# Side-chain changes in a minibinder against a *Gonium pectorale* ankyrin repeat protein

The target is an ankyrin repeat domain-containing protein from *Gonium pectorale*.

Target sequence: MRPSNVADAARFSGSVELLGWLRERGCPWDATACEGAAEGGCEEALEWLAERGCPMPGDGSPYVAACRNGDLAMLRCLQRLGVAWGPPGAVFHEAMRADANLAVLRWLLEAGCSFDYVAAREALVPRAEKCSGVAELLEQLGQRWGLREGQR

Starting binder sequence: NEEEIIKAMKKIMKEFMEFIKRILEWFDEKNIEISKEDFKMIKRVLFEMFKKQFKKVRRKLRRRRRRKADE

Predicted structure:
């Protein structure tokens, strides 16, 4: 499915002036607009869309887009707006698969982003072999998740 | 390097032209007129879009170089 013109405008431009102009002329919008705003890194566009009732994705895709960009400001904006994280562990896993930097992964952990520990370990092991910071993160994930039998 | 930047910008230009084409096709289908004032606003906004995308491309290429250097 192709993104709407509103989604493309949010992704490429982020101008609320252009977004408003398109909406005044009846250009349809859907959840891809908010994903587009996150991908483009324009917090103002994302806030504009939220304020006007644009449908929000329920699958966590705006967070994944911000993670690909290494965009901590957008991540904070998404959380402030209450954008859904989606399925447990999905955002964290996709951030790791996109090779998101350590600052992003640590922010996700501190923000309480849920993760599937087994899947996260599998995604991080190749990186941990080449980067001690990733190895440390992998150990932190194990400690925080409480997968040890004696702690349940 | 410069060749990687040029290749990335060509891809972005193609996506940009497709975006403009889709907007014009939508407006043509709906018989929506675009005034000269609307074109002026669109051109200004799209120029700012190019500046933003260029900066984004340079940032991505710096990150790729750091990862390769770590290998």
């Amino acid at each position: 499915m192709r993104p709407s013109n509103v989604a493309d405008a949010a992704r490429f431009s982020g101008s609320v002036e252009l977004l408003g102009w398109l909406r005044e002329r009846g250009c349809p919008w859907d959840a891809t607009a908010c994903e587009g705003a996150a991908e483009g890194g324009c917090e103002e566009a994302l806030e504009w869309l939220a304020e006007r009732g644009c449908p929000m994705p329920g699958d966590g895709s705006p967070y994944v887009a911000a993670c690909r960009n290494g965009d901590l400001a957008m991540l904070r904006c998404l959380q402030r707006l209450g954008v859904a994280w989606g399925p447990p562990g999905a955002v964290f896993h996709e951030a790791m698969r996109a090779d998101a930097n350590l600052a992003v992964l640590r922010w996700l952990l501190e923000a309480g982003c849920s993760f599937d520990y087994v899947a996260a370990r599998e995604a991080l092991v190749p990186r941990a072999e080449k980067c001690s910071g990733v190895a440390e993160l992998l150990e932190q994930l194990g400690q925080r998740w409480g997968l040890r039998e004696g702690q349940r | 390097n410069e060749e990687e930047i040029i290749k990335a910008m060509k891809k972005i230009m193609k996506e940009f032209m497709e975006f403009i084409k889709r907007i014009l096709e939508w407006f043509d289908e709906k018989n929506i007129e675009i005034s000269k004032e609307d074109f002026k606003m669109i051109k200004r906004v799209l120029f700012e879009m190019f500046k933003k995308q260029f900066k984004k491309v340079r940032r991505k290429l710096r990150r790729r170089r750091r990862r390769k250097a770590d290998e």

All structures and binding outcomes here are computational predictions, not experimental observations.

## Variant 1: R22K and M41E

In the binder's first helix, R22 forms a salt bridge with target D8 but lies near the like-charged target R2. M41, in the second helix, rests against target E17 and W21.

The pair is predicted to destabilize the complex severely, so the starting design remains the running best. No reliable binding arrangement emerges from which to read new contacts. A glutamate at position 41 may repel target E17 and give up nonpolar packing, although R22K could also contribute.

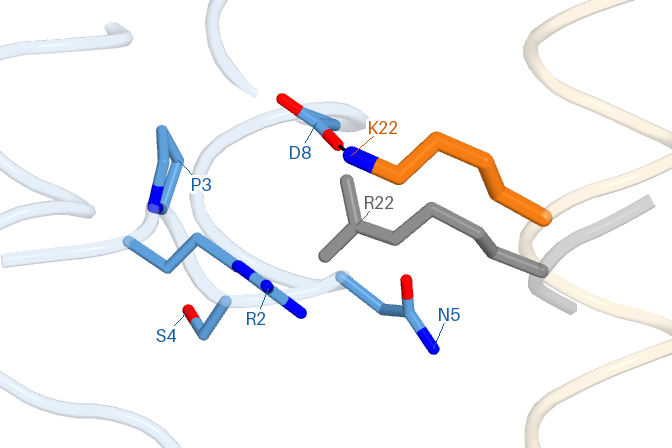
Binder R22K near target R2, N5 and D8, with the old side chain in gray, the new one in orange and target residues in blue. In every panel, a dashed line is a polar contact in that particular model; the description keeps to bonds found in a majority of the models.

## Variant 2: E15D and R44W

Binder E15, in the first helix, lies against target F12, while R44, in the second, pairs with target E17.

Computed binding goes down, and neither change is kept. D15 still touches target F12, but W44 finds no stable partner. The likely cost is the salt bridge, which an uncharged tryptophan cannot form.

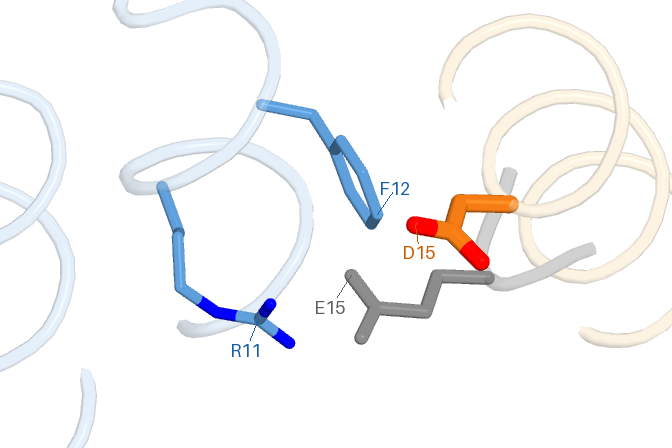
Binder E15D beside target R11 and F12.

## Variant 3: F27I, I32P and D38E

F27, in the binder's first helix, contacts target W21, L22 and R25, and I32, in the connecting loop, touches target R25. D38, in the second helix, packs against and hydrogen-bonds to target W21 and forms a salt bridge with target R25.

The combination is computed to be unfavorable and is dropped. E38 preserves the aspartate's interactions, but I27 reaches only target W21 and P32 leaves the interface. Binder W26 picks up target W21, L22 and R25. Proline may distort the loop, though its effect is not isolated.

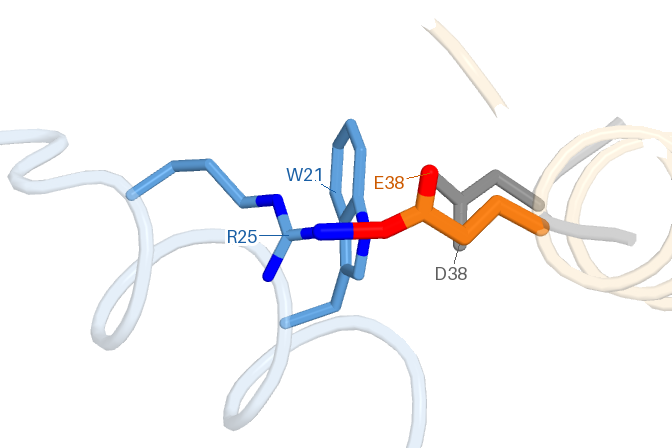
Binder D38E with target W21 and R25.

## Variant 4: E15D and R63N

The change at binder E15, which touches target F12, now accompanies one at R63, a second-helix residue with no lasting target contact.

Computed binding is essentially unchanged, and the running best stands. D15 keeps its contact with target F12, N63 stays free, and binder R67 gains a hydrogen bond to the backbone of target D99. The apparent tolerance of E15D points to R44W as the costly change in variant 2.

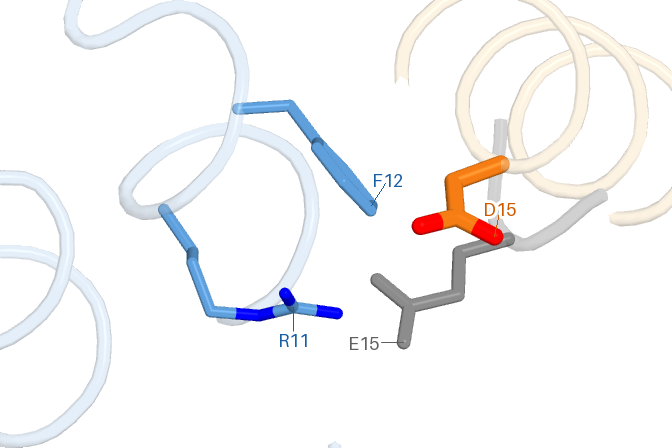
Binder E15D and the neighboring target R11 and F12.

## Variant 5: I32D and D38L

Binder I32 leans on target R25, and binder D38 makes polar interactions with both that arginine and target W21.

These changes are predicted to destabilize the complex and are discarded. D32 has no persistent contact, and L38 retains only packing with target W21. Binder E37 takes over the salt bridge, while binder I42 loses target W21. As in variant 3, the loop may suffer without its isoleucine, but D38L could share responsibility.

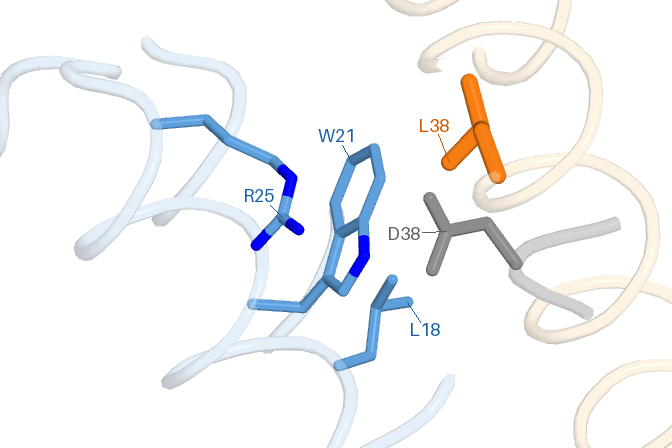
Binder D38L among target L18, W21 and R25.

## Variant 6: F27W and K56N

Binder F27 spans target W21, L22 and R25, whereas K56, in the second helix, has no regular partner.

The pair is computed to be neutral and is not adopted. W27 contacts only target W21, and N56 grazes target G40. Binder W26 now covers target L22 and R25, and binder I32 reaches target W21, so neighbors may make up for what position 27 loses.

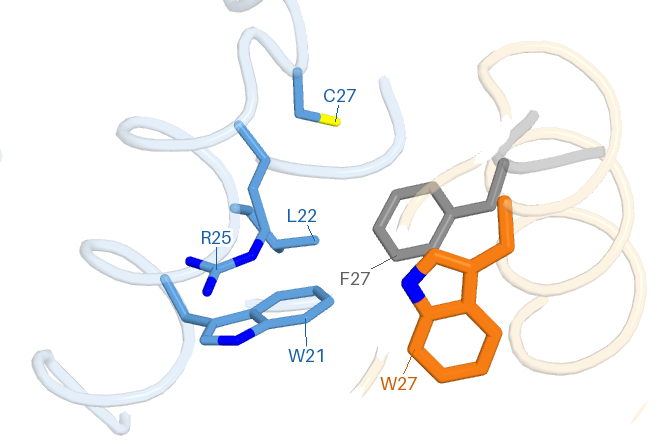
Binder F27W with target W21, L22, R25 and C27.

## Variant 7: V45L and E71N

V45, in the binder's second helix, sits against target S15 and L18. The binder's terminal E71 does not engage the target.

Computed binding holds about level, leaving the starting design in place. L45 keeps target L18 but loses target S15, and N71 remains unengaged. The larger aliphatic side chain seems to fit without adding anything.

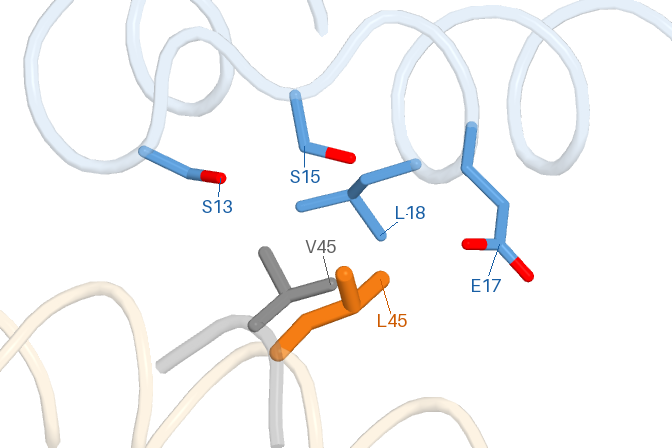
Binder V45L near target S13, S15, E17 and L18.

## Variant 8: R22N and D38G

Binder R22 has both an attractive neighbor, target D8, and a repulsive one, target R2. Binder D38 hydrogen-bonds to target W21 and pairs with target R25.

Together the changes are predicted to stabilize the complex, and this variant becomes the running best. N22 packs against target R2 and hydrogen-bonds to it. G38 scarcely reaches target W21, binder M41 gains target L18, and binder I32 loses target R25. Replacing charge repulsion with a hydrogen bond may outweigh the lost salt bridges, or glycine may let the second helix settle differently; the two cannot be separated.

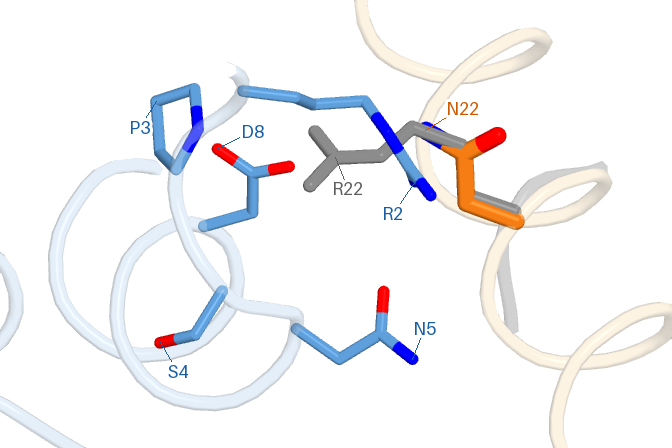
Binder R22N with target R2, N5 and D8.

## Variant 9: F16L and Q53R

In the running best, binder F16, in the first helix, packs against target F12, which Q53, in the second, only brushes.

There is no appreciable shift in computed binding, and variant 8 is retained. L16 loses target F12 while R53 gains it, and binder N22 no longer packs against target R2. The exchanges around the phenylalanine ring may roughly cancel.

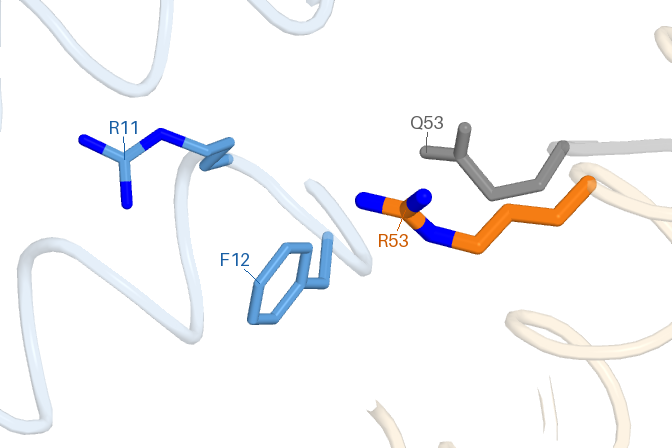
Binder Q53R beside target R11 and F12.

## Variant 10: F27I, I34A and R62E

Binder F27 touches target W21, L22 and R25, and the loop residue I34 also meets target W21. Binder R62, in the second helix, has no stable contact.

Computed binding falls, and the set is rejected. I27 and A34 each touch only target W21, and E62 makes no lasting contact. Among other shifts, binder W26 gains target L22 and binder F16 loses target F12. Shrinking two side chains at once may leave the target tryptophan less well covered.

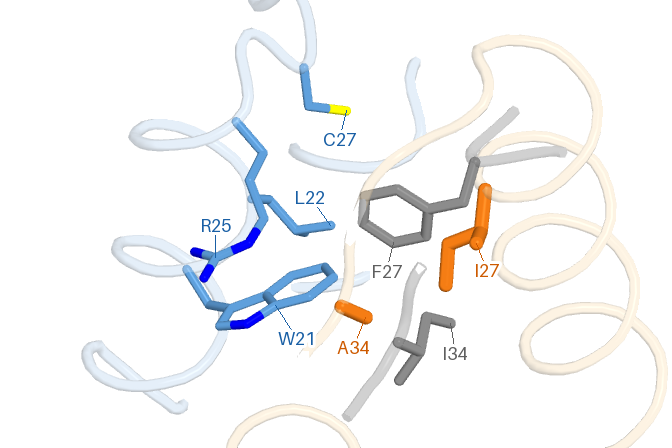
Binder F27I and I34A with target W21, L22, R25 and C27.

## Variant 11: N22S, I34L and R67Q

Binder N22 both packs against and hydrogen-bonds to target R2, and I34 contacts target W21. R67, late in the binder's second helix, lacks a consistent partner.

The three changes are computed to be unfavorable and are not carried forward. S22 hydrogen-bonds to target R2 and N5 but loses the packing, L34 stays on target W21, and Q67 meets target N101. Binder E15 pairs with target R11, while binder F27 loses target L22. Poorer packing may outweigh the polar gains, but the contacts offer no clear explanation.

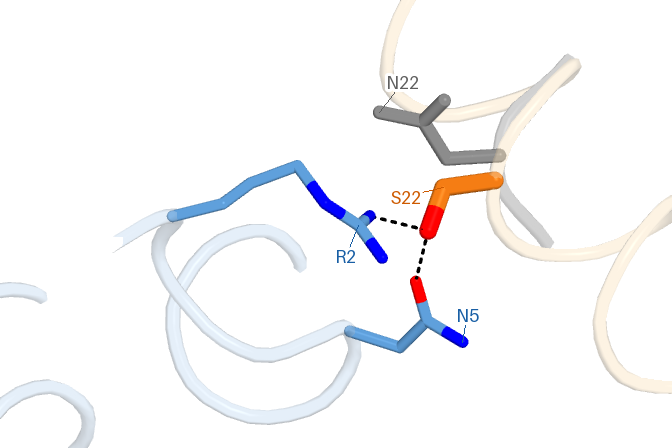
Binder N22S next to target R2 and N5.

## Variant 12: K7R, F27I and K52R

K7, in the binder's first helix, has no steady partner, and F27 contacts target W21, L22 and R25. K52, in the second helix, only skims target S13 and C42.

Computed binding goes up, and all three changes enter the running best. R52 packs against target S13 and G14 and hydrogen-bonds to the backbone of target G40, while R7 stays free. I27 keeps only target W21, but binder W26 gains target L22, binder I32 gains target W21, and binder E15 trades target F12 for a salt bridge with target R11. Arginine's reach and hydrogen-bond donors make K52R a plausible contributor, though it is not tested alone.

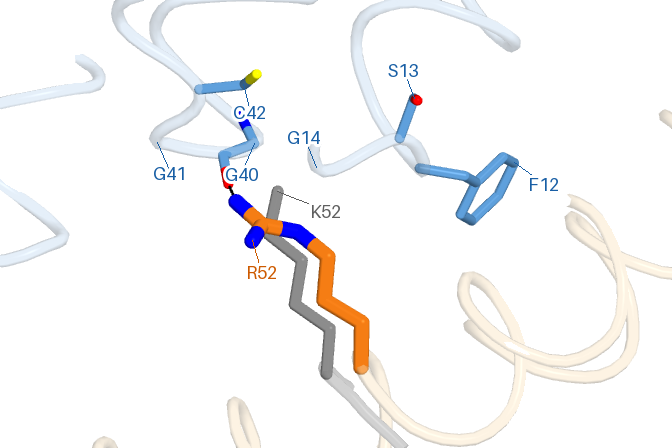
Binder K52R with target S13, G14, G40 and C42.

## Variant 13: F19M and I23F

Both positions lie in the binder's first helix, where F19 covers target D8, A9 and F12, and I23 touches target N5 and L22.

The pair is predicted to destabilize the complex, so variant 12 stays. M19 loses target A9, and F23 exchanges target N5 for W21. Binder M49 also loses target A9, and the salt bridge from binder E15 disappears. The original ring and branched side chain probably match this surface better.

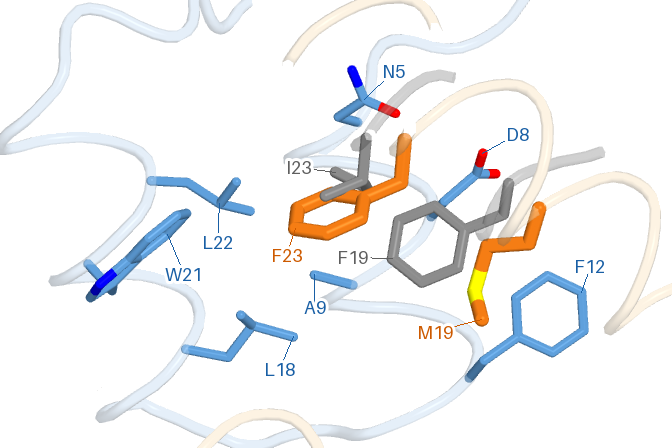
Binder F19M and I23F against target N5, D8, A9, F12, W21 and L22.

## Variant 14: F16L and K55A

Binder F16 rests on target F12, while K55, in the second helix, makes no sustained contact.

This combination is computed to be favorable and becomes the running best. L16 keeps target F12, now joined by binder I12 and E15, and A55 stays off the interface. Binder V45 gains target S15, although binder R52 loses target S13 and G14. Leucine may let its neighbors close around the target ring. However, variant 9 also contains F16L and shows no predicted gain, so K55A or the surrounding sequence may matter.

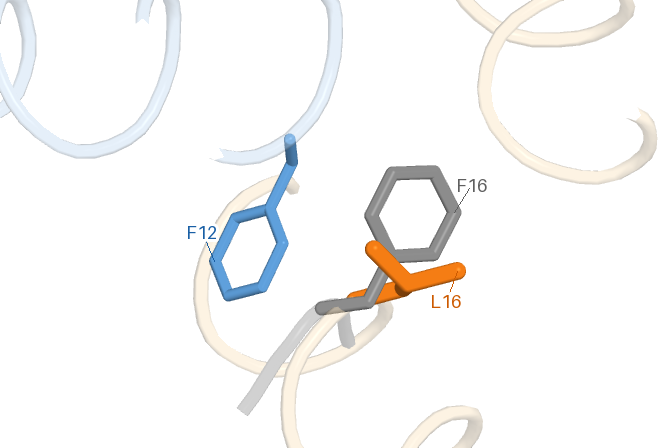
Binder F16L beside target F12.

## Variant 15: R52W, Q53L and E71L

Binder R52 hydrogen-bonds to the backbone of target G40, and Q53 to that of target F12, against which it also packs. Binder E71 remains free.

Computed binding drops sharply, and the running best is unchanged. W52 makes only glancing contact with target F12 and G40, and neither leucine engages the target. Binder K56 also loses its hydrogen bond to target G40. The likely reason is that these hydrophobic replacements fail to satisfy the target's exposed backbone.

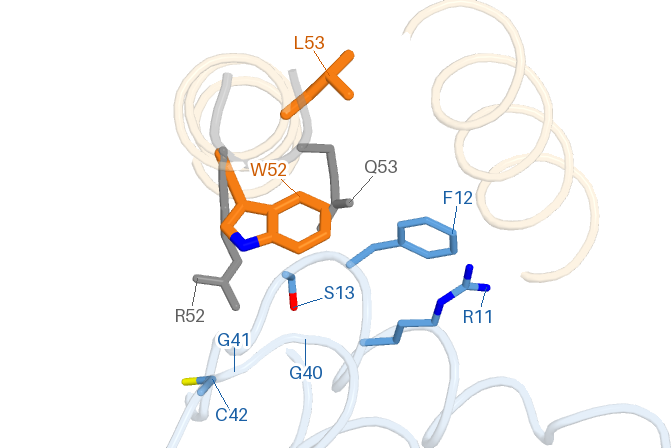
Binder R52W and Q53L near target F12, S13, G40 and C42.

## Variant 16: E33K and M49Q

E33, in the binder's loop, lightly touches target R25. M49, in the second helix, lies against target F12 and S13.

The changes are computed to be strongly unfavorable and are set aside. K33 has no stable contact, and Q49 keeps the methionine's partners. Binder I12 and L16 lose target F12, and binder I32 loses target W21. A polar amide may disrupt the nonpolar cluster around target F12, and lysine may be repelled by target R25.

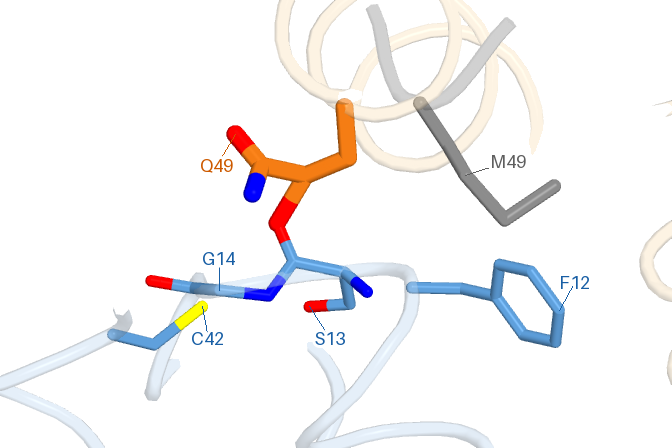
Binder M49Q with target F12, S13, G14 and C42.

## Variant 17: E15Y and I27F

Binder E15 forms a salt bridge with target R11 and touches target F12. Binder I27, here returned to its starting identity, contacts target W21.

The pair is predicted to destabilize the complex greatly and is not kept. F27 adds target R25, but Y15 loses the salt bridge and hardly reaches target F12. Binder I12, L16 and F19 all lose that ring too, suggesting that one or both bulkier side chains displace the first helix.

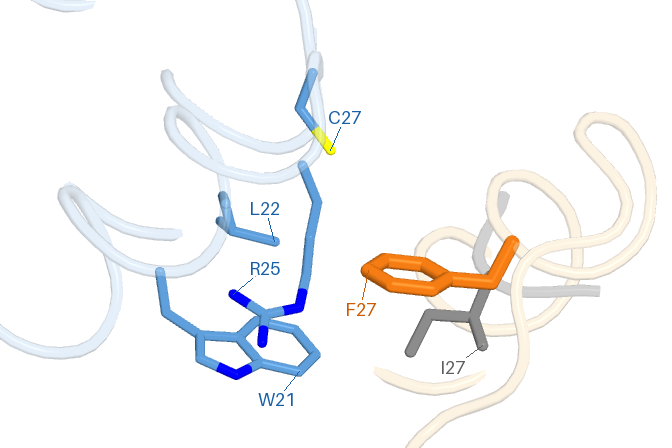
Binder I27F with target W21, L22, R25 and C27.

## Final design and what the predictions favor

The overall best is variant 14, which carries K7R, F16L, R22N, F27I, D38G, K52R and K55A. Its computed binding is far above that of the starting design, and its interface is predicted with confidence.

Final binder sequence: NEEEIIRAMKKIMKELMEFIKNILEWIDEKNIEISKEGFKMIKRVLFEMFKRQFAKVRRKLRRRRRRKADE

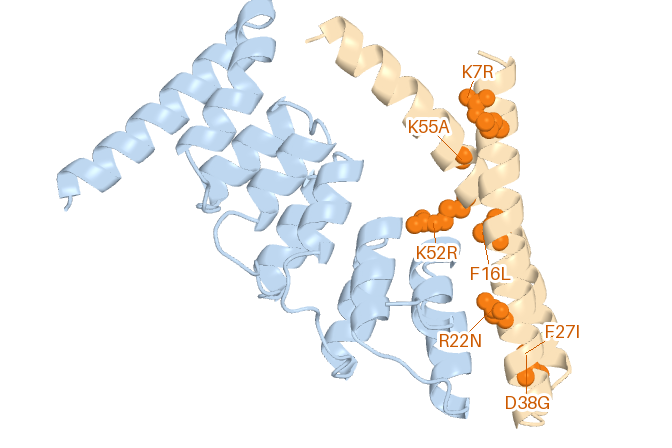
The final complex, with the target in pale blue, the binder in pale orange and side chains that differ from the start as orange spheres.

The predictions favor a binder that surrounds target F12 and W21 with largely nonpolar side chains. Binder I12, L16, F19 and M49 gather around the phenylalanine, and I27, I32, I34, M41 and I42 around the tryptophan. Binder I23 and W26 extend this packing to target L22, and V45 to target L18.

Around these patches, the favored design has complementary charges: binder E15 with target R11, binder R44 with target E17, and binder R67 with target D99. Long hydrogen-bond donors at binder positions 52, 53 and 56 meet the target backbone at G40 and F12, and a neutral amide appears to suit position 22, near target R2.

The predictions argue against an acid at binder position 41, a polar residue at 49, proline or aspartate at 32, and hydrophobic replacements at 15, 44, 52 and 53. Because every variant combines changes, each of these single-position preferences remains an inference.